# Editing a nanobody against a PqqD family protein

Target, a PqqD family protein from Arenicella: MDTSKRYQQAPDCLLEDMDGDLLLYNPATATTLQLNGPSAIIWQLLNEQHSVAEIIAALQEAYPDQAAQIETDVLQAVSDFVAQSVIEVVPPEAVTSG

Starting nanobody, numbered sequentially rather than by an antibody scheme: QVQLQESGGGLVQAGGSLRLSCAASGNTSRINSLGWYRQAPGKEREFVAAISNYGILFYADSVKGRFTISRDNAKNTVYLQMNSLKPEDTAVYYCASGNRDYWGQGTQVTVSS

Here is the predicted structure of the unmutated complex.
Amino acid sequence: MDTSKRYQQAPDCLLEDMDGDLLLYNPATATTLQLNGPSAIIWQLLNEQHSVAEIIAALQEAYPDQAAQIETDVLQAVSDFVAQSVIEVVPPEAVTSG
Amino acid sequence: QVQLQESGGGLVQAGGSLRLSCAASGNTSRINSLGWYRQAPGKEREFVAAISNYGILFYADSVKGRFTISRDNAKNTVYLQMNSLKPEDTAVYYCASGNRDYWGQGTQVTVSS
């Protein structure tokens, strides 16, 4: 996976806390996905501002005891979120050279 | 509808400190992250720092170790403590939501040598 890419949440997705269960709903695909705490944190950080690599680094700083596992977990979560159509890759920003 | 209001900018000598505040008001329940951007004259706006609702911190390399971002969730306010300021930190500083849909008006920070 190219970790320099940025992702954003698919439009109109809703993350609901239903009595301790975190449910992510995408109305465009009628997809419901149950997230654990770490997956919900990762999903909310995929907001087009930060690349996957930046997210990994920020989480490794926040949770240093889990730093070796965090990269694997983030890459897996991003892959799963793409497969479930709850995130989209952000197109490269148009860069004008003139 | 969300409003972001920056405060705390001003003139300071190199090596000095300032603390910026960004107060969010309106329908803030959908704000998952707040952050700071800056724009110096003749330059593109650049990312400075951000904090998520879960307390995950992001810093640009140029400010890491000198700037500290923090959040008071009860006040819907984010703070940027800027220490060891350099003339190259001179810019208009903007508060923005993480999805960049909402921006403040900006506050000027000027660092004299």

The structures are computed, so every effect on binding is predicted rather than measured.

## CDR2 and CDR3 side chains

The first variant combines Y54S, F58N and G98S. In the binder's CDR2, Tyr54 rests on target Ile41, and Phe58 sits against target Leu45, His50, Ile55 and Ala58. Gly98, in CDR3, grazes target Asn47. Predicted affinity decreases, and the starting design remains the incumbent. The variant cannot be placed reliably on the target. Trading aromatic rings for small polar groups plausibly costs hydrophobic contact, though the edits cannot be judged separately here.

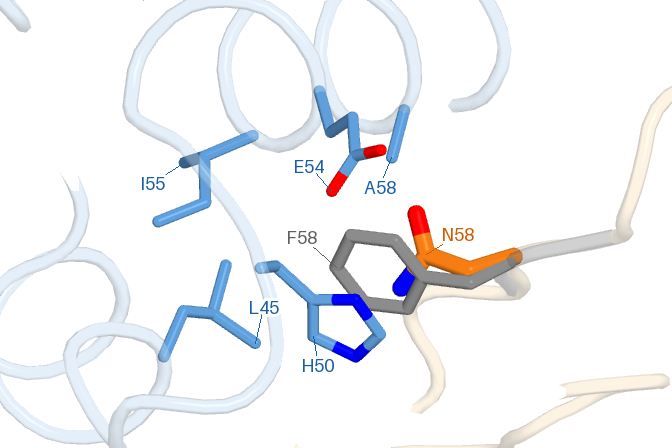
F58N overlaid on the earlier pose, with the old side chain in gray, the new one in orange, and target Leu45, His50, Ile55 and Ala58 in blue. In every panel, a dashed line is a polar contact in that particular model; the text counts only contacts that most of the models share.

Y54A alone cuts the CDR2 ring that covers target Ile41 back to a methyl group. The result is a decrease in predicted affinity, with no dependable binding geometry. Alanine is probably too short to reach that greasy helical residue.

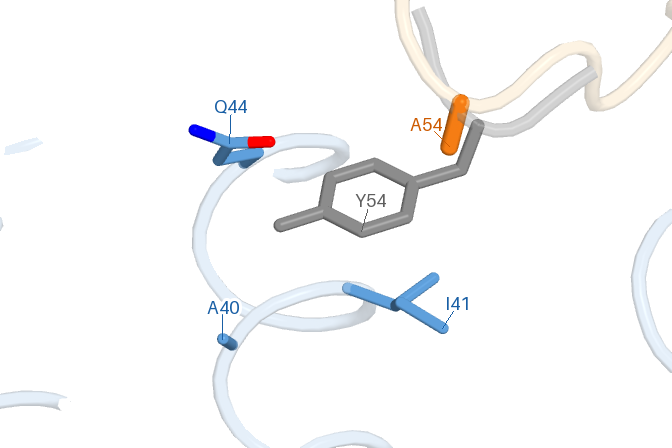
Y54A overlaid on the earlier pose, near target Ala40, Ile41 and Gln44.

N53R puts a long, positive side chain at CDR2 Asn53, which has no consistent contact with the target. Predicted affinity decreases. The variant's placement is uncertain, and the contacts do not explain the loss.

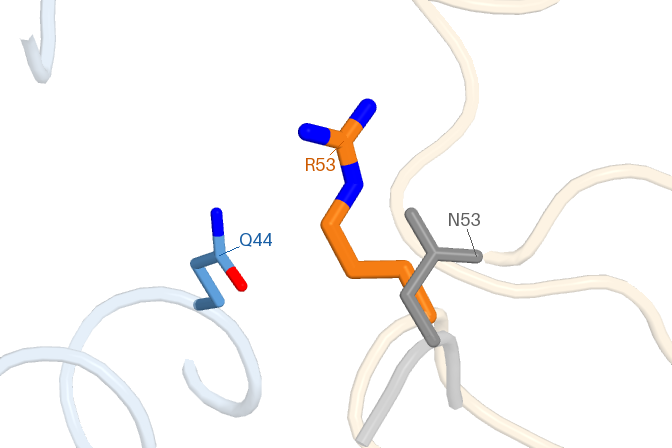
N53R laid onto the earlier pose, beside target Gln44.

In CDR3, N99F replaces a small amide that brushes target Asn47 with an aromatic ring. This variant decreases predicted affinity and yields no trustworthy model of the complex. The nearby target loop, with Asn47 and Glu48, is polar and may offer a phenyl ring little in return for its bulk.

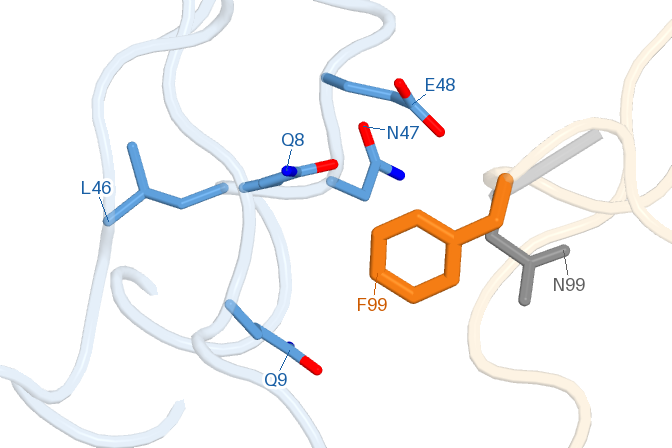
N99F superimposed on the earlier pose, with target Leu46, Asn47 and Glu48.

G98Y adds a large ring at the neighbouring binder Gly98, which only skims target Asn47. Predicted affinity decreases, leaving the starting design in place. No clear binding mode emerges. There may be no room for a side chain here, or CDR3 may need the backbone angles that glycine allows.

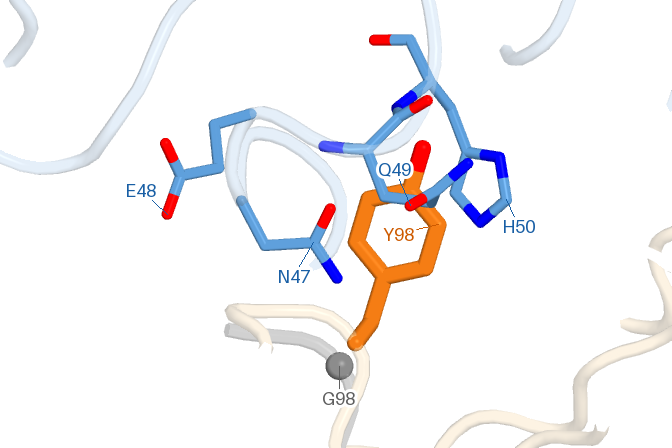
G98Y set on the earlier pose, alongside target Asn47, Glu48, Gln49 and His50.

## Around target Leu45 and His50

The next variant carries S33D in CDR1 with A50E and L57V in CDR2. The old residues make only glancing contact: binder Ser33 with target Asn47, binder Ala50 with target His50, and binder Leu57 with target Ala58. Predicted affinity increases, and all three edits enter the incumbent.

Binder Glu50 now hydrogen-bonds to target Asn47 and His50 and lies against the histidine. Binder Asp33 just reaches target Gln44, Leu45 and Asn47, while binder Val57 stays at the fringe of target Ala58. A carboxylate is a good acceptor for amide and imidazole donors, which makes A50E the likeliest contributor, although this variant does not isolate it.

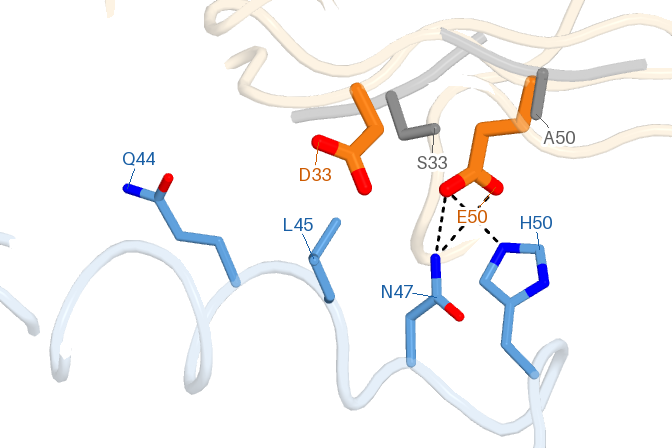
A50E and S33D with target Gln44, Leu45, Asn47 and His50.

F58W enlarges the CDR2 ring seated among target Leu45, His50, Ile55 and Ala58. Against the new incumbent, predicted affinity decreases sharply. The binder no longer has a well-defined position. Tryptophan is still aromatic and hydrophobic, so the likely problem is shape: the indole may not fit where a phenyl ring does.

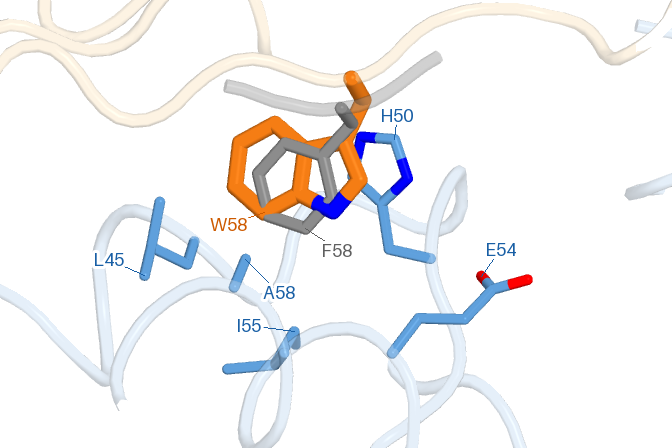
F58W among target Leu45, His50, Glu54, Ile55 and Ala58.

Y54K, I56F and F58L together alter the hydrophobic face of CDR2. Binder Tyr54 covers target Ile41, binder Ile56 nestles against target Leu45, Ala58, Leu59 and Tyr63, and binder Phe58 occupies the adjoining patch. A large decrease in predicted affinity follows, and the new contacts cannot be read with confidence. A charge beside an isoleucine, extra bulk at 56 and a missing ring at 58 could each contribute.

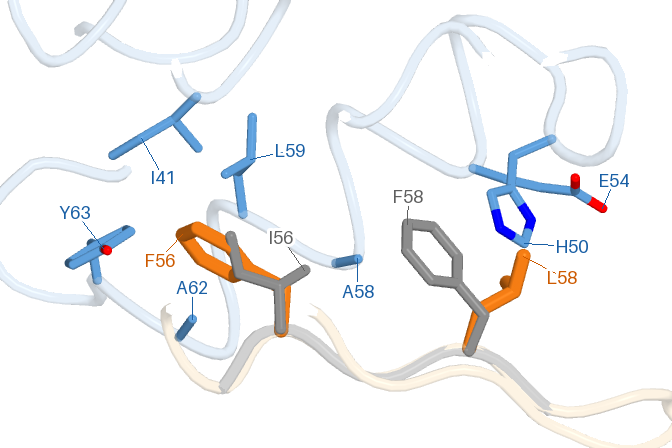
I56F and F58L overlaid on the earlier pose, with target Ile41, His50, Ala58, Leu59 and Tyr63.

F58K swaps the binder ring lying on target Leu45, His50, Ile55 and Ala58 for a flexible, charged chain. Predicted affinity decreases steeply, and the modelled arrangement is unreliable. Stripping water from lysine is costly, and this mostly nonpolar patch probably cannot repay that cost, even with target Glu54 nearby.

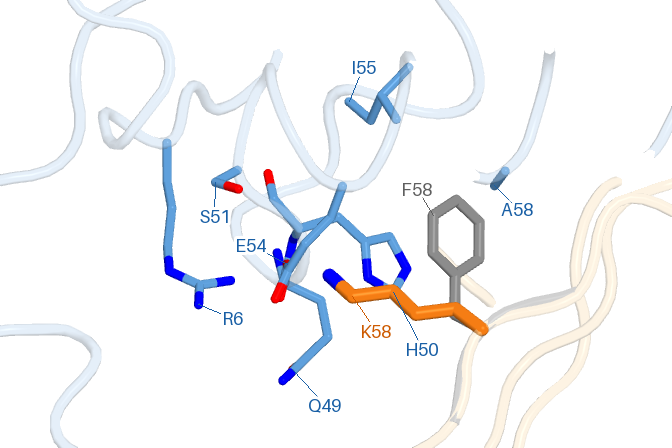
F58K laid onto the earlier pose, near target His50, Glu54, Ile55 and Ala58.

## The target loop from Asn47 to His50

G98R changes the CDR3 glycine, whose backbone hydrogen-bonds to target Asn47 in the incumbent. The edit greatly decreases predicted affinity and leaves the binding mode unresolved. As with tyrosine at this position, a large side chain may block the close approach of the backbone or distort the binder's loop.

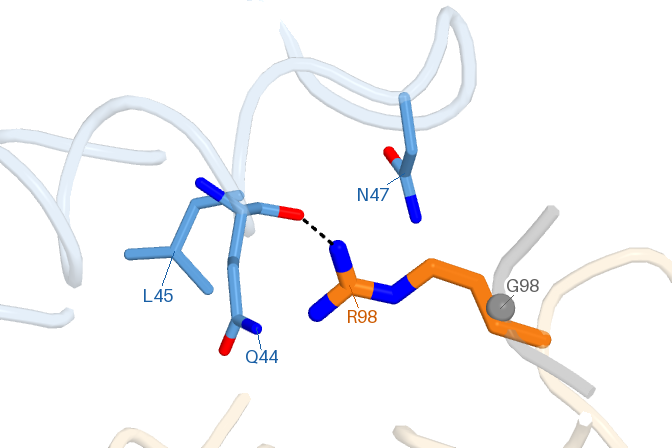
G98R beside target Gln44, Leu45 and Asn47.

E50P replaces the CDR2 glutamate that hydrogen-bonds to target Asn47 and His50. Predicted affinity decreases by a wide margin, with no convincing placement on the target. Proline cannot make those side-chain bonds. It also restricts the backbone and removes its amide hydrogen, so the loss may reflect local structure as well as missing contacts.

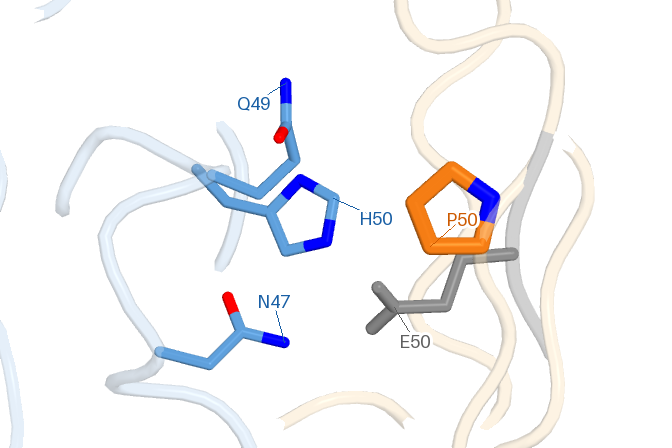
E50P superimposed on the earlier pose, with target Asn47, Gln49 and His50.

R100S shortens CDR3 Arg100, which forms a salt bridge with target Glu48 and a hydrogen bond to the backbone of target Asn47. Here predicted affinity decreases. Binder Ser100 finds a hydrogen bond to target Gln49, but the arginine's interactions are gone, as is the backbone bond from binder Gly98 to target Asn47. Arginine thus seems both to match the target's charge and to help hold CDR3 against the loop.

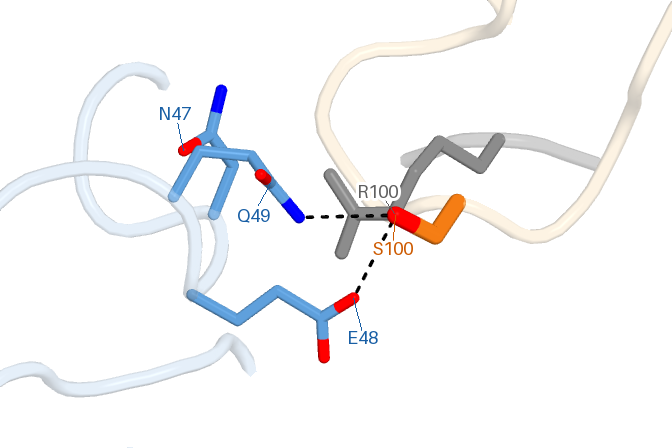
R100S facing target Asn47, Glu48 and Gln49.

## CDR1 and CDR2 along the target helices

D33S restores the original serine in CDR1, where Asp33 lightly contacts target Gln44, Leu45 and Asn47. Predicted affinity increases, and this variant becomes the incumbent. Binder Ser33 merely grazes target Asn47, so no new bond explains the gain. It may come from removing a charge that has no partner and lies near binder Glu50. The reversal also shows that the earlier three-edit variant owes its gain to A50E, L57V or both, and that a favorable combination can hide an unfavorable edit.

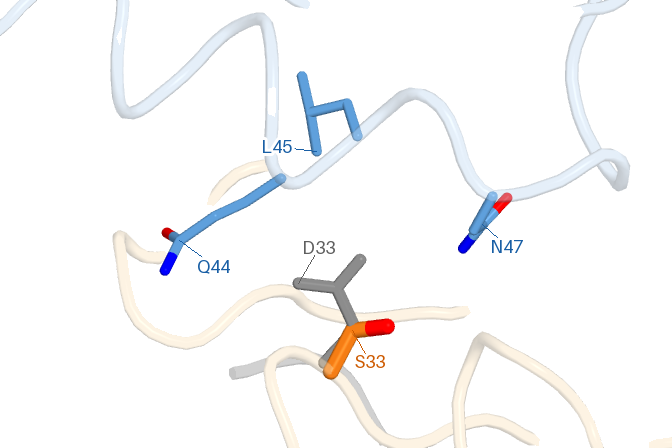
D33S next to target Gln44, Leu45 and Asn47.

S52D, F58L and G98D come as a set. In CDR2, Ser52 brushes target Leu45 and Phe58 fills the patch around target Ile55, while the backbone of CDR3 Gly98 bonds to target Asn47. The decrease in predicted affinity is large, and the complex is too uncertain to assign contacts. An acid beside a leucine, the lost ring and a side chain in place of glycine are all plausible causes.

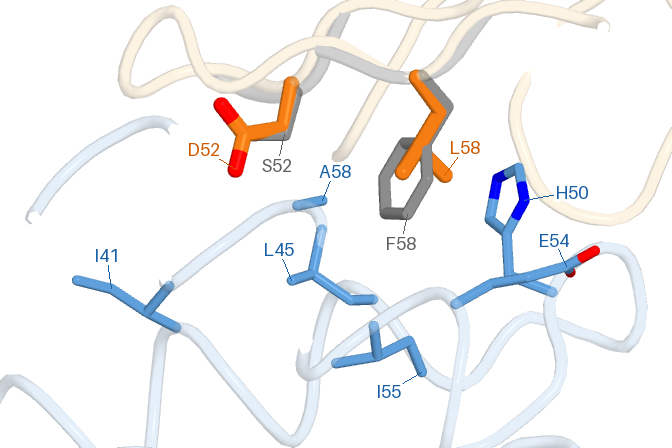
F58L and S52D set on the earlier pose, with target Ile41, Leu45, His50, Ile55 and Ala58.

N32Y introduces a ring at CDR1 Asn32, which lies against target Gln44 and hydrogen-bonds to it. The edit increases predicted affinity and is carried forward. Binder Tyr32 gives up the hydrogen bond but keeps contact with target Gln44, and extends to Trp43 in the same helix and Leu15 on a target strand. Covering these hydrophobic side chains is probably worth more than a polar bond that water can replace.

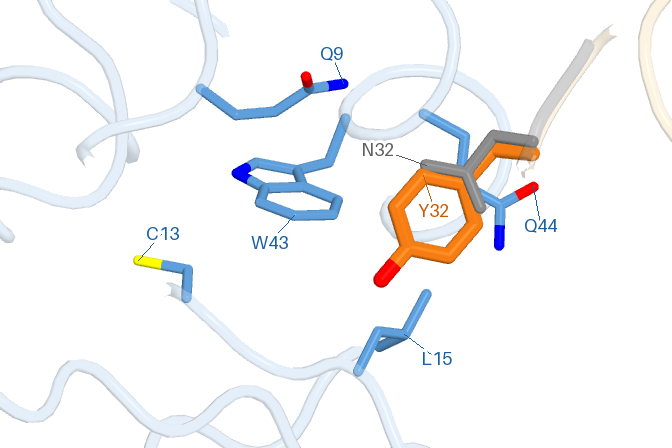
N32Y with target Leu15, Trp43 and Gln44.

E50Y, Y54N and F58H all fall in CDR2. Binder Glu50 bonds to target Asn47 and His50, binder Tyr54 leans on target Ile41, and binder Phe58 meets target Leu45, His50, Ile55 and Ala58. Predicted affinity decreases strongly, and the incumbent stands. The variant has no credible docked position. It removes the carboxylate from a polar site while making hydrophobic contacts more polar, and either change could be responsible.

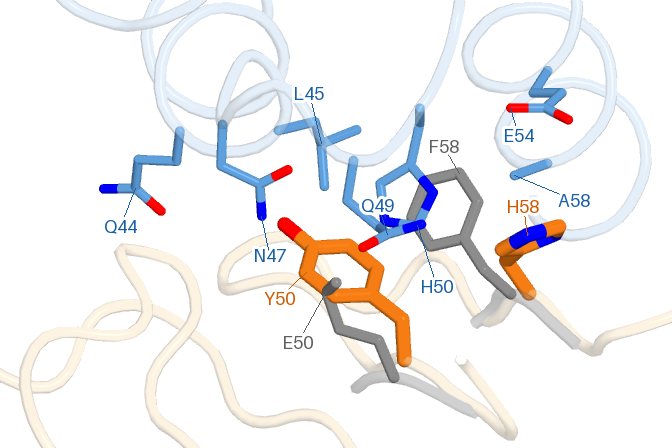
F58H and E50Y overlaid on the earlier pose, near target Leu45, Asn47, His50 and Ala58.

## The whole interface

The best design carries N32Y, A50E and L57V. Its predicted affinity is far higher than that of the start, and its interface is modelled with confidence.

Final sequence: QVQLQESGGGLVQAGGSLRLSCAASGNTSRIYSLGWYRQAPGKEREFVAEISNYGIVFYADSVKGRFTISRDNAKNTVYLQMNSLKPEDTAVYYCASGNRDYWGQGTQVTVSS

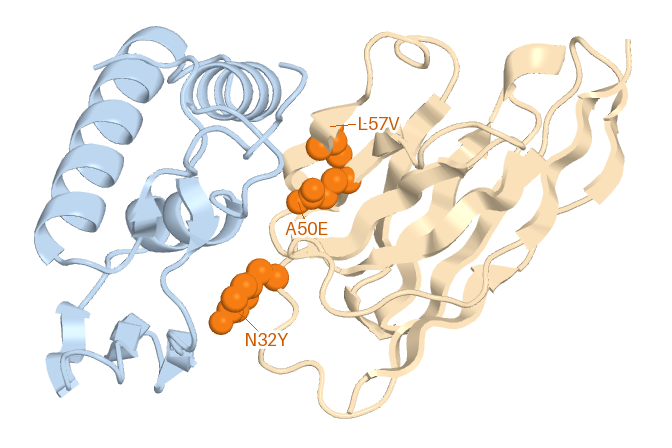
The final complex, with the target in pale blue, the binder in pale orange, and the side chains of N32Y, A50E and L57V as orange spheres.

The predictions favor a binder that covers the target's helices with well-fitted hydrophobic side chains. In CDR2, that means Tyr54 over target Ile41, Ile56 against target Leu45, Ala58, Leu59 and Tyr63, and a phenyl-sized ring at position 58 among target Leu45, His50, Ile55 and Ala58. In CDR1, an aromatic residue at 32 extends the contact to target Leu15 and Trp43, and in the final model binder Arg30 also rests on target Leu14.

Along the target's polar loop, the predictions favor complementary bonding groups: binder Glu50 for target Asn47 and His50, the backbone of binder Gly98 for target Asn47, and the long, positive binder Arg100 for target Glu48. Framework Tyr37 bonds to target Gln49 and framework Phe47 lies against target Gln49 and His50, though no variant tests either.

The predictions argue against tryptophan or lysine at binder position 58, trimming Tyr54 or Arg100, proline at 50, arginine at 53, aspartate at 33, and bulky side chains at 98 or 99.